# Fitting a minibinder to a strand and helix of a TIM barrel protein

A tyrosine stands on a helix of this target, offering both an aromatic ring to lean against and a hydroxyl group for hydrogen bonding. The target is a bacterial xylose isomerase-like TIM barrel domain-containing protein, and the designs were 75-residue minibinders. All structures and binding outcomes here came from computer prediction, and none was measured in an experiment.

Target sequence: MGIKCDPANLHHAGWDYIEFLWRHGGRITHMHIKEHLYHAGALIAQPAAGMGSIHWGQVFCFLHEHCYQGYLVIEPHGERWTRDDLRYRGVTLSTRYIEQFLT

Starting binder: GRASASERDSRVAIPPTQGRTLEMRVVDADDNVLLAARARRRDGRKEVSVDITAPDNEFARRAAELFRERVRRWQ

That tyrosine, Y88, shares the target's helical surface with V91, T92, T95 and the charged R96 and E99. Alongside runs a strand, from Y71 to I74. In the starting model, the binder's first strand paired with it through backbone hydrogen bonds, binder V12 to target I74 and binder I14 to target L72. The binder's second helix covered the helical surface.

A script chose the mutations. Each variant was made from, and compared with, the best design up to that point, called the parent sequence.

## Q18M

With Q18M, the binder was predicted to bind far more weakly. Q18 sat in the loop after the first strand, resting against the target's L102. Methionine might seem a natural partner for leucine, but the variant could not be placed on the target with confidence. This loop position may prefer a polar side chain, although the contacts did not explain so large an effect.

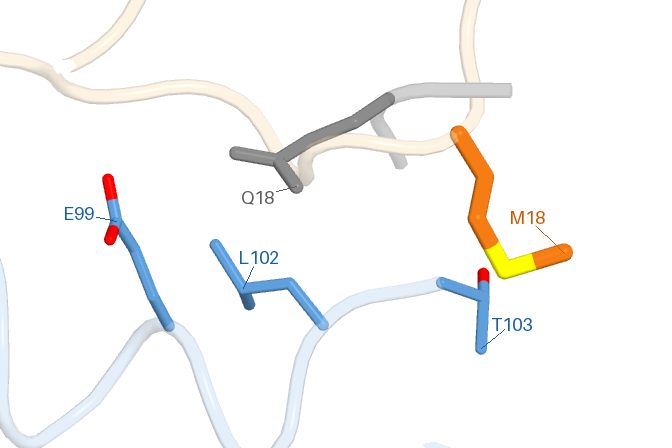
Q18M near target E99, L102 and T103, with the variant overlaid on the parent's pose, the old side chain in gray, the new one in orange and target residues in blue. These views use one predicted model apiece and draw its polar contacts as dashes; the text counts only contacts that most of the models share.

## I14L, E23D and L66A

When I14L, E23D and L66A were made together, the modelled interface deteriorated sharply, leaving no reliable pose. Besides pairing with target L72, the binder's I14 had touched I98. E23, on the second strand, had only grazed Y71, while L66, on the second helix, had lain against T92 and T95. Leucine changes the branching at position 14, and the other mutations shorten side chains. This variant alone could not show which mattered.

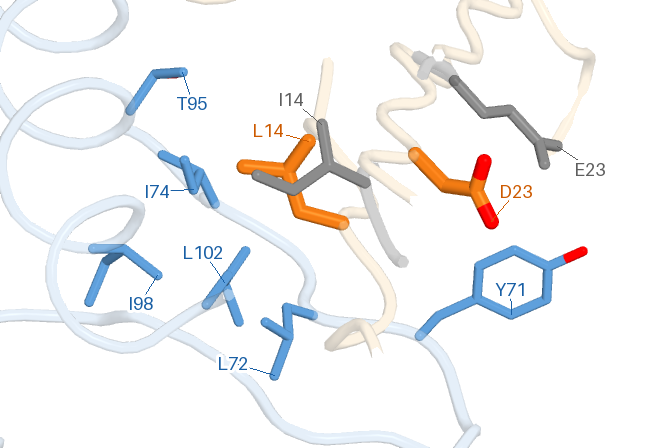
I14L and E23D with target Y71, L72, I74, T95, I98 and L102.

## L66A

On its own, L66A was predicted to weaken binding greatly. The binding pose again became uncertain, so this mutation was enough for a loss like that of the previous variant. Leucine could reach the methyl groups of the target's T92 and T95, and alanine probably left a gap between the helices.

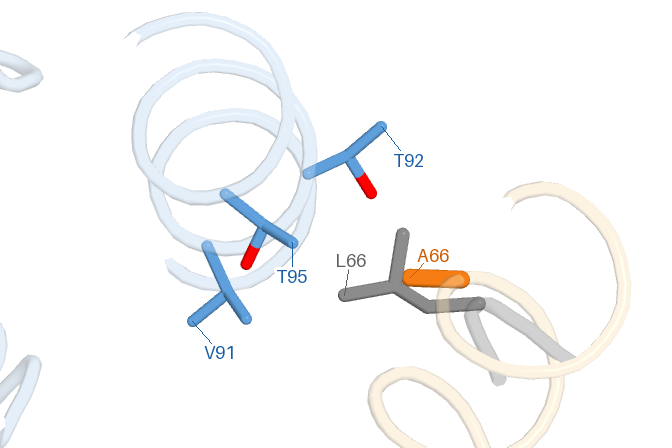
L66A opposite target V91, T92 and T95.

## E58I

The modelled interface deteriorated badly with E58I. In the parent, E58 on the binder's second helix lay against target Y88, but the variant had no dependable placement. Glutamate can rest its flexible stem on a ring while keeping its charge in water. Isoleucine is hydrophobic and branches close to the backbone, which may have suited neither the helix nor this spot beside the tyrosine.

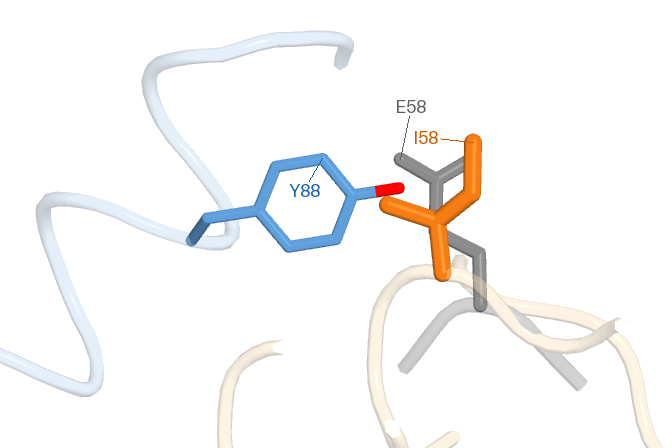
E58I beside target Y88.

## L66E

L66E gave a binder that was expected to bind much more weakly. The leucine's contacts with target T92 and T95 gave way to an uncertain pose. Glutamate has more reach than alanine, but would bring a charge into a space that is probably shielded from water. Together, the two substitutions suggested that position 66 needed both bulk and nonpolar character.

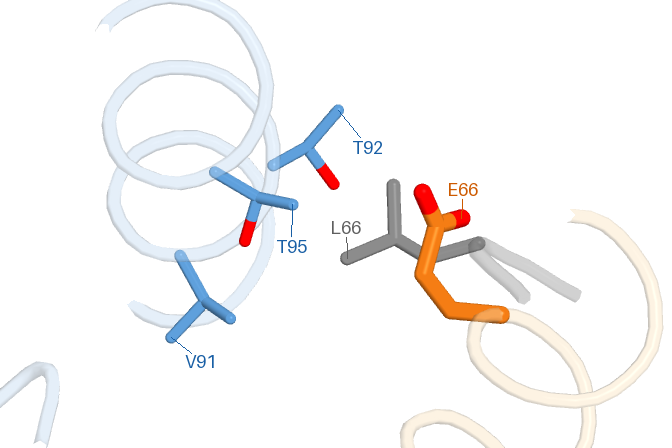
L66E facing target V91, T92 and T95.

## D9G, A13E and Q18R

The combination of D9G, A13E and Q18R was predicted to bind more tightly, and it became the parent sequence. Position 9, in the loop before the binder's first strand, only brushed target E75 as either residue. On the strand, E13 lay against Y71 as alanine had. R18 lacked the glutamine's steady contact with L102, and the binder's R25 lost its hydrogen bond to Y71.

These contacts did not explain the gain. Removing an aspartate near E75 may have eased repulsion, and glutamate offered Y71 more surface, but no mutation was tested separately. Arginine, unlike methionine, also kept position 18 polar.

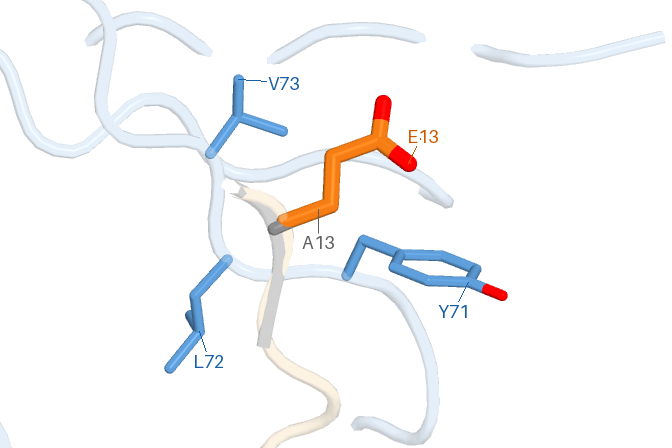
A13E with target Y71, L72 and V73.

## S10L, I14L and F59Y

Adding S10L, I14L and F59Y made the modelled interface deteriorate severely, with no trustworthy pose remaining. The binder's loop residue S10 had been at the fringe of target E75 and P76, and I14 had paired with L72 while touching T95. F59, on the second helix, had nestled among P76, R87, Y88 and V91, where an added hydroxyl might be hard to accommodate. That remained a guess, since any of the three could have been responsible.

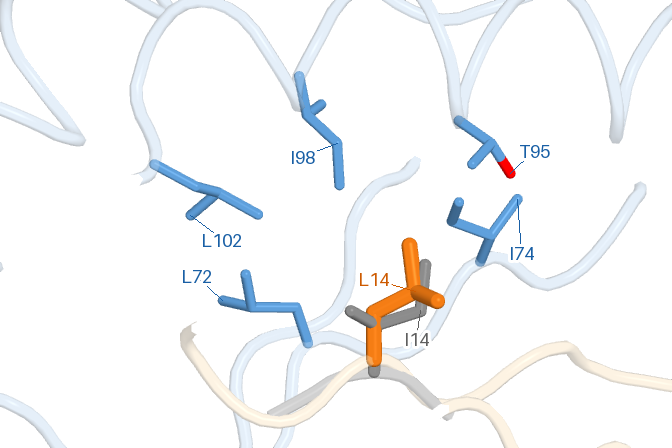
I14L among target L72, I74, T95, I98 and L102.

## E7I

E7I was predicted to loosen binding. In the current parent, E7 on the binder's first helix made a backbone hydrogen bond with target R87 and also hydrogen-bonded to Y88. Isoleucine held no lasting contact with the target, and the binder's I14 lost touch with T95. A side chain without polar atoms probably could not keep this helix tethered near Y88.

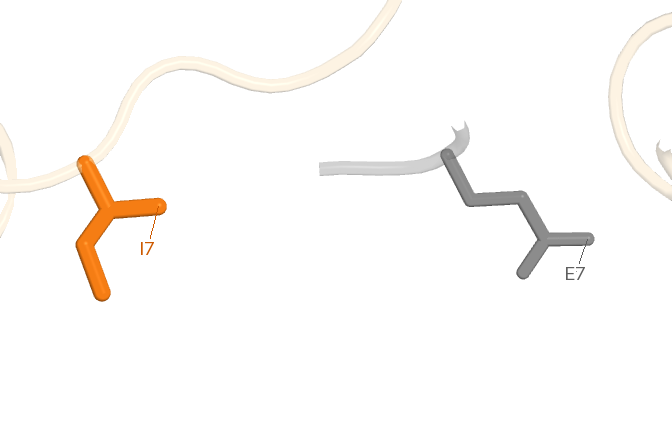
E7I, with the parent overlaid on the variant's pose and no target residue close enough to be drawn.

## R73S

The modelled interface deteriorated with R73S. R73, near the end of the binder's second helix, lay close to the like-charged target R96, so removing it could have looked helpful. Serine, however, made no consistent contact at all. The arginine had formed a salt bridge with E99 in the starting model, and its attraction to that residue may have outweighed the repulsion.

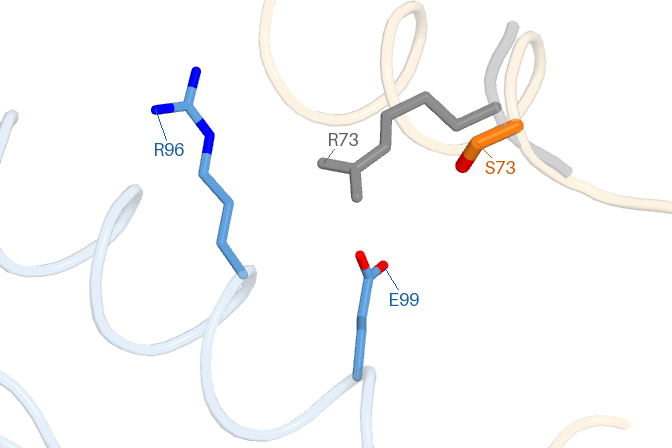
R73S near target R96 and E99.

## S10N

Predicted binding tightened with S10N, which was carried forward. Asparagine, like serine, only skimmed target E75 and P76. Elsewhere, the binder's E7 settled against Y88, while I14 lost its contact with T95. The new residue may have adjusted the loop connecting the first helix to the first strand, since its own contacts showed no reason for the gain.

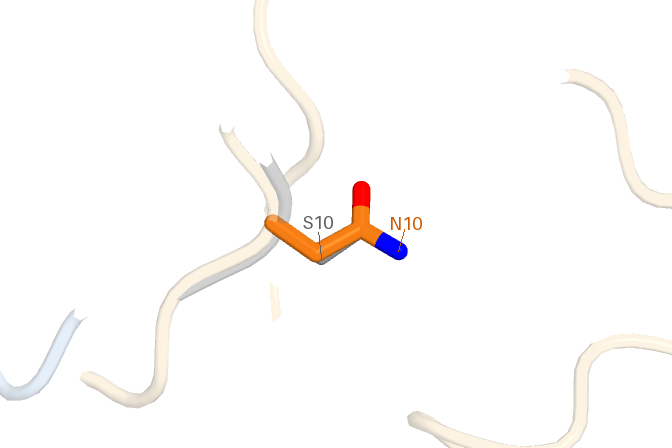
S10N, with no target residue near enough to appear.

## R68L

The R68L variant was predicted to bind more weakly than its parent. Neither residue at this position on the second helix made steady contact with the target. The binder's E7 lost its backbone hydrogen bond with R87, although I14 regained T95. The effect was presumably indirect, perhaps through the way the binder held its own fold.

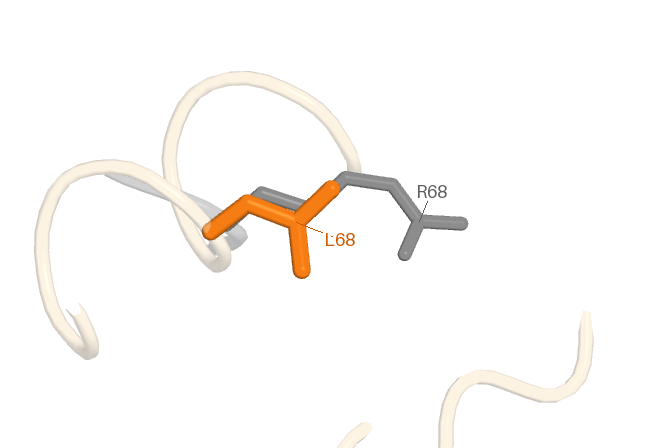
R68L, with no target residue within drawing range.

## R70K

R70K caused the modelled interface to deteriorate steeply. On the binder's second helix, R70 had both lain against target E99 and formed a salt bridge with it. Lysine kept the salt bridge but lost the packing. Positive charge alone was apparently insufficient, and arginine's broad, flat guanidinium group probably fitted this surface better than lysine's small amino group.

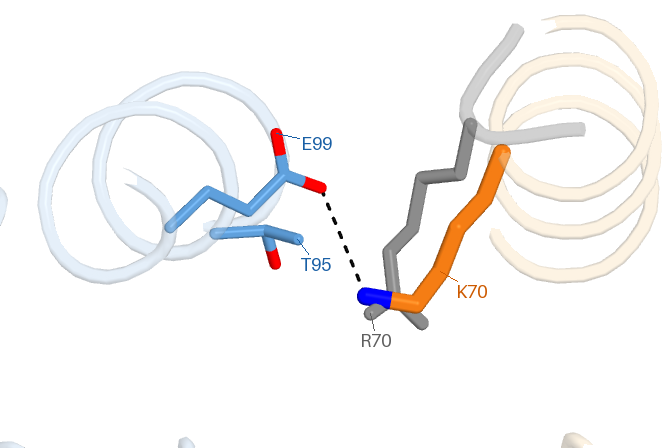
R70K with target T95 and E99.

## P15S, L66M and E69R

Together, P15S, L66M and E69R were predicted to weaken binding. In the loop after the binder's first strand, S15 leaned on target Y71, which proline had only grazed. M66 preserved the leucine's contacts with V91, T92 and T95. E69, on the same helix, had formed a salt bridge with R96, whereas R69 merely brushed T92.

New contacts appeared from binder T17 to T103, R18 to Q69 and R73 to R96, but did not make up the loss. Reversing the charge opposite R96 was a plausible cause, though it was never isolated.

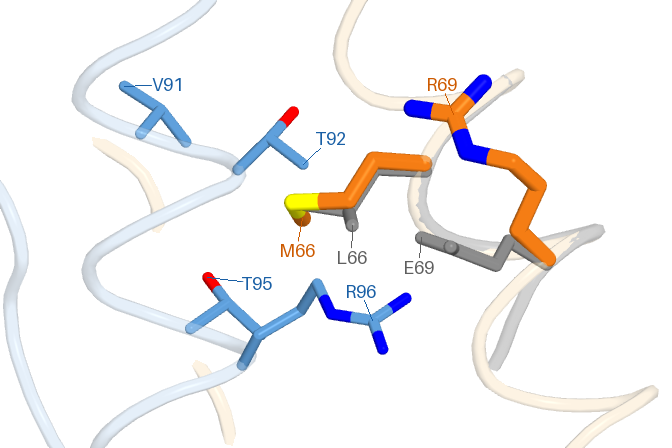
L66M and E69R opposite target V91, T92, T95 and R96.

## E7Q

E7Q left predicted binding about the same, and the parent sequence was retained. By now the binder's E7 lay against target R87 and Y88, with hydrogen bonds to both and a salt bridge to R87. Glutamine kept only the hydrogen bond to Y88. Set beside the isoleucine result, this suggested that a polar partner for Y88 mattered more than the negative charge.

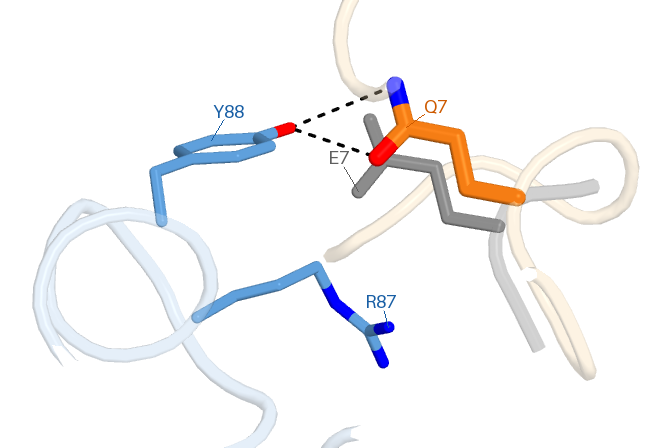
E7Q beside target R87 and Y88.

## R11P

With R11P, the binder was expected to bind far more weakly. R11, on the first strand, had stretched across target V73 and E75, and the variant had no well-defined pose. Proline removed that long side chain and constrained the backbone next to V12, possibly disturbing its pairing with target I74.

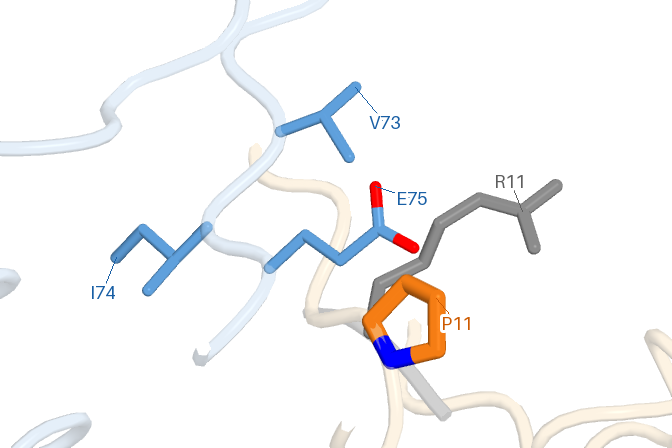
R11P with target V73, I74 and E75.

## N10H

The modelled interface improved with N10H, making this variant the parent sequence. Histidine stayed at the margin of target E75 and P76 and also brushed I74, while the binder's I14 touched T95 again. The ring may have fitted the loop's surroundings better, but such light contacts offered little explanation.

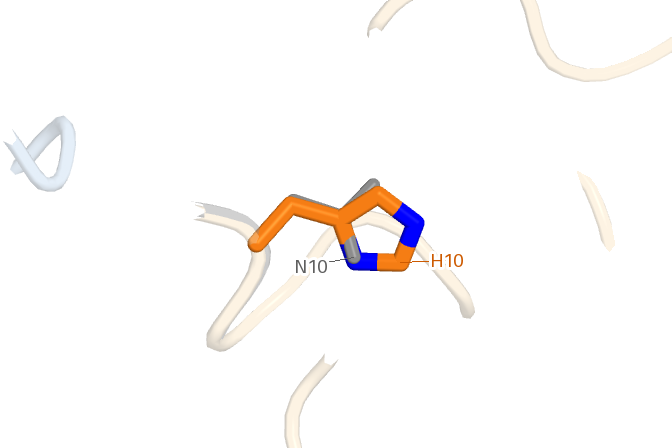
N10H, with no target residue close enough to be shown.

## I14P

I14P was predicted to weaken binding drastically, and the pose became unreliable. The binder's I14 had hydrogen-bonded to the backbone of target L72 and rested against T95. Proline has no backbone NH to donate and fits poorly in a paired strand, so it probably disrupted the pairing as well as the side-chain fit.

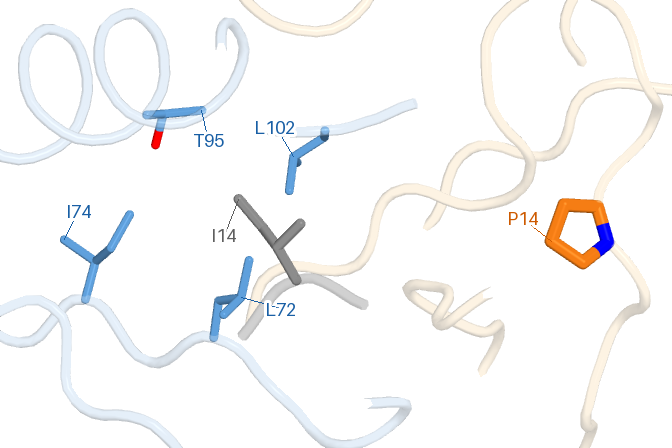
I14P near target L72, I74, T95 and L102, with the variant overlaid on the parent's pose.

## What this target wants from a binder

The best design carried D9G, S10H (by way of asparagine), A13E and Q18R. It had a confidently modelled interface and was predicted to bind far more tightly than the starting binder.

Final binder: GRASASERGHRVEIPPTRGRTLEMRVVDADDNVLLAARARRRDGRKEVSVDITAPDNEFARRAAELFRERVRRWQ

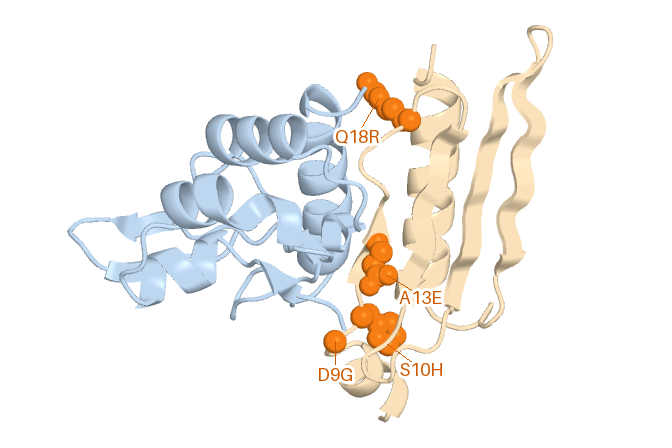
The final complex, with the target in pale blue, the binder in pale orange and side chains that differ from the start as orange spheres.

The predictions favored an intact binder strand, with V12 and I14 paired to target I74 and L72, and no proline at position 11 or 14. Isoleucine was the safer choice at 14, although leucine was only tried alongside other mutations. In the preceding loop, position 10 did best with histidine, then asparagine, then serine.

Against the target's helical surface, the models favored a bulky nonpolar residue at binder position 66, where leucine covered V91, T92 and T95. F59 stayed among P76, R87, Y88 and V91, though it was never varied alone. Target Y88 was better served by polar neighbours: glutamate or glutamine at position 7, and glutamate at 58. Toward R96 and E99, the favored binder residues were E69, R70 and R73, with the evidence for E69 less direct.

The predictions argued against shrinking or charging L66, swapping R70 for lysine, and shortening R73. They also disfavored hydrophobic replacements for the binder's polar residues, which lowered predicted binding at each of positions 7, 18, 58 and 68.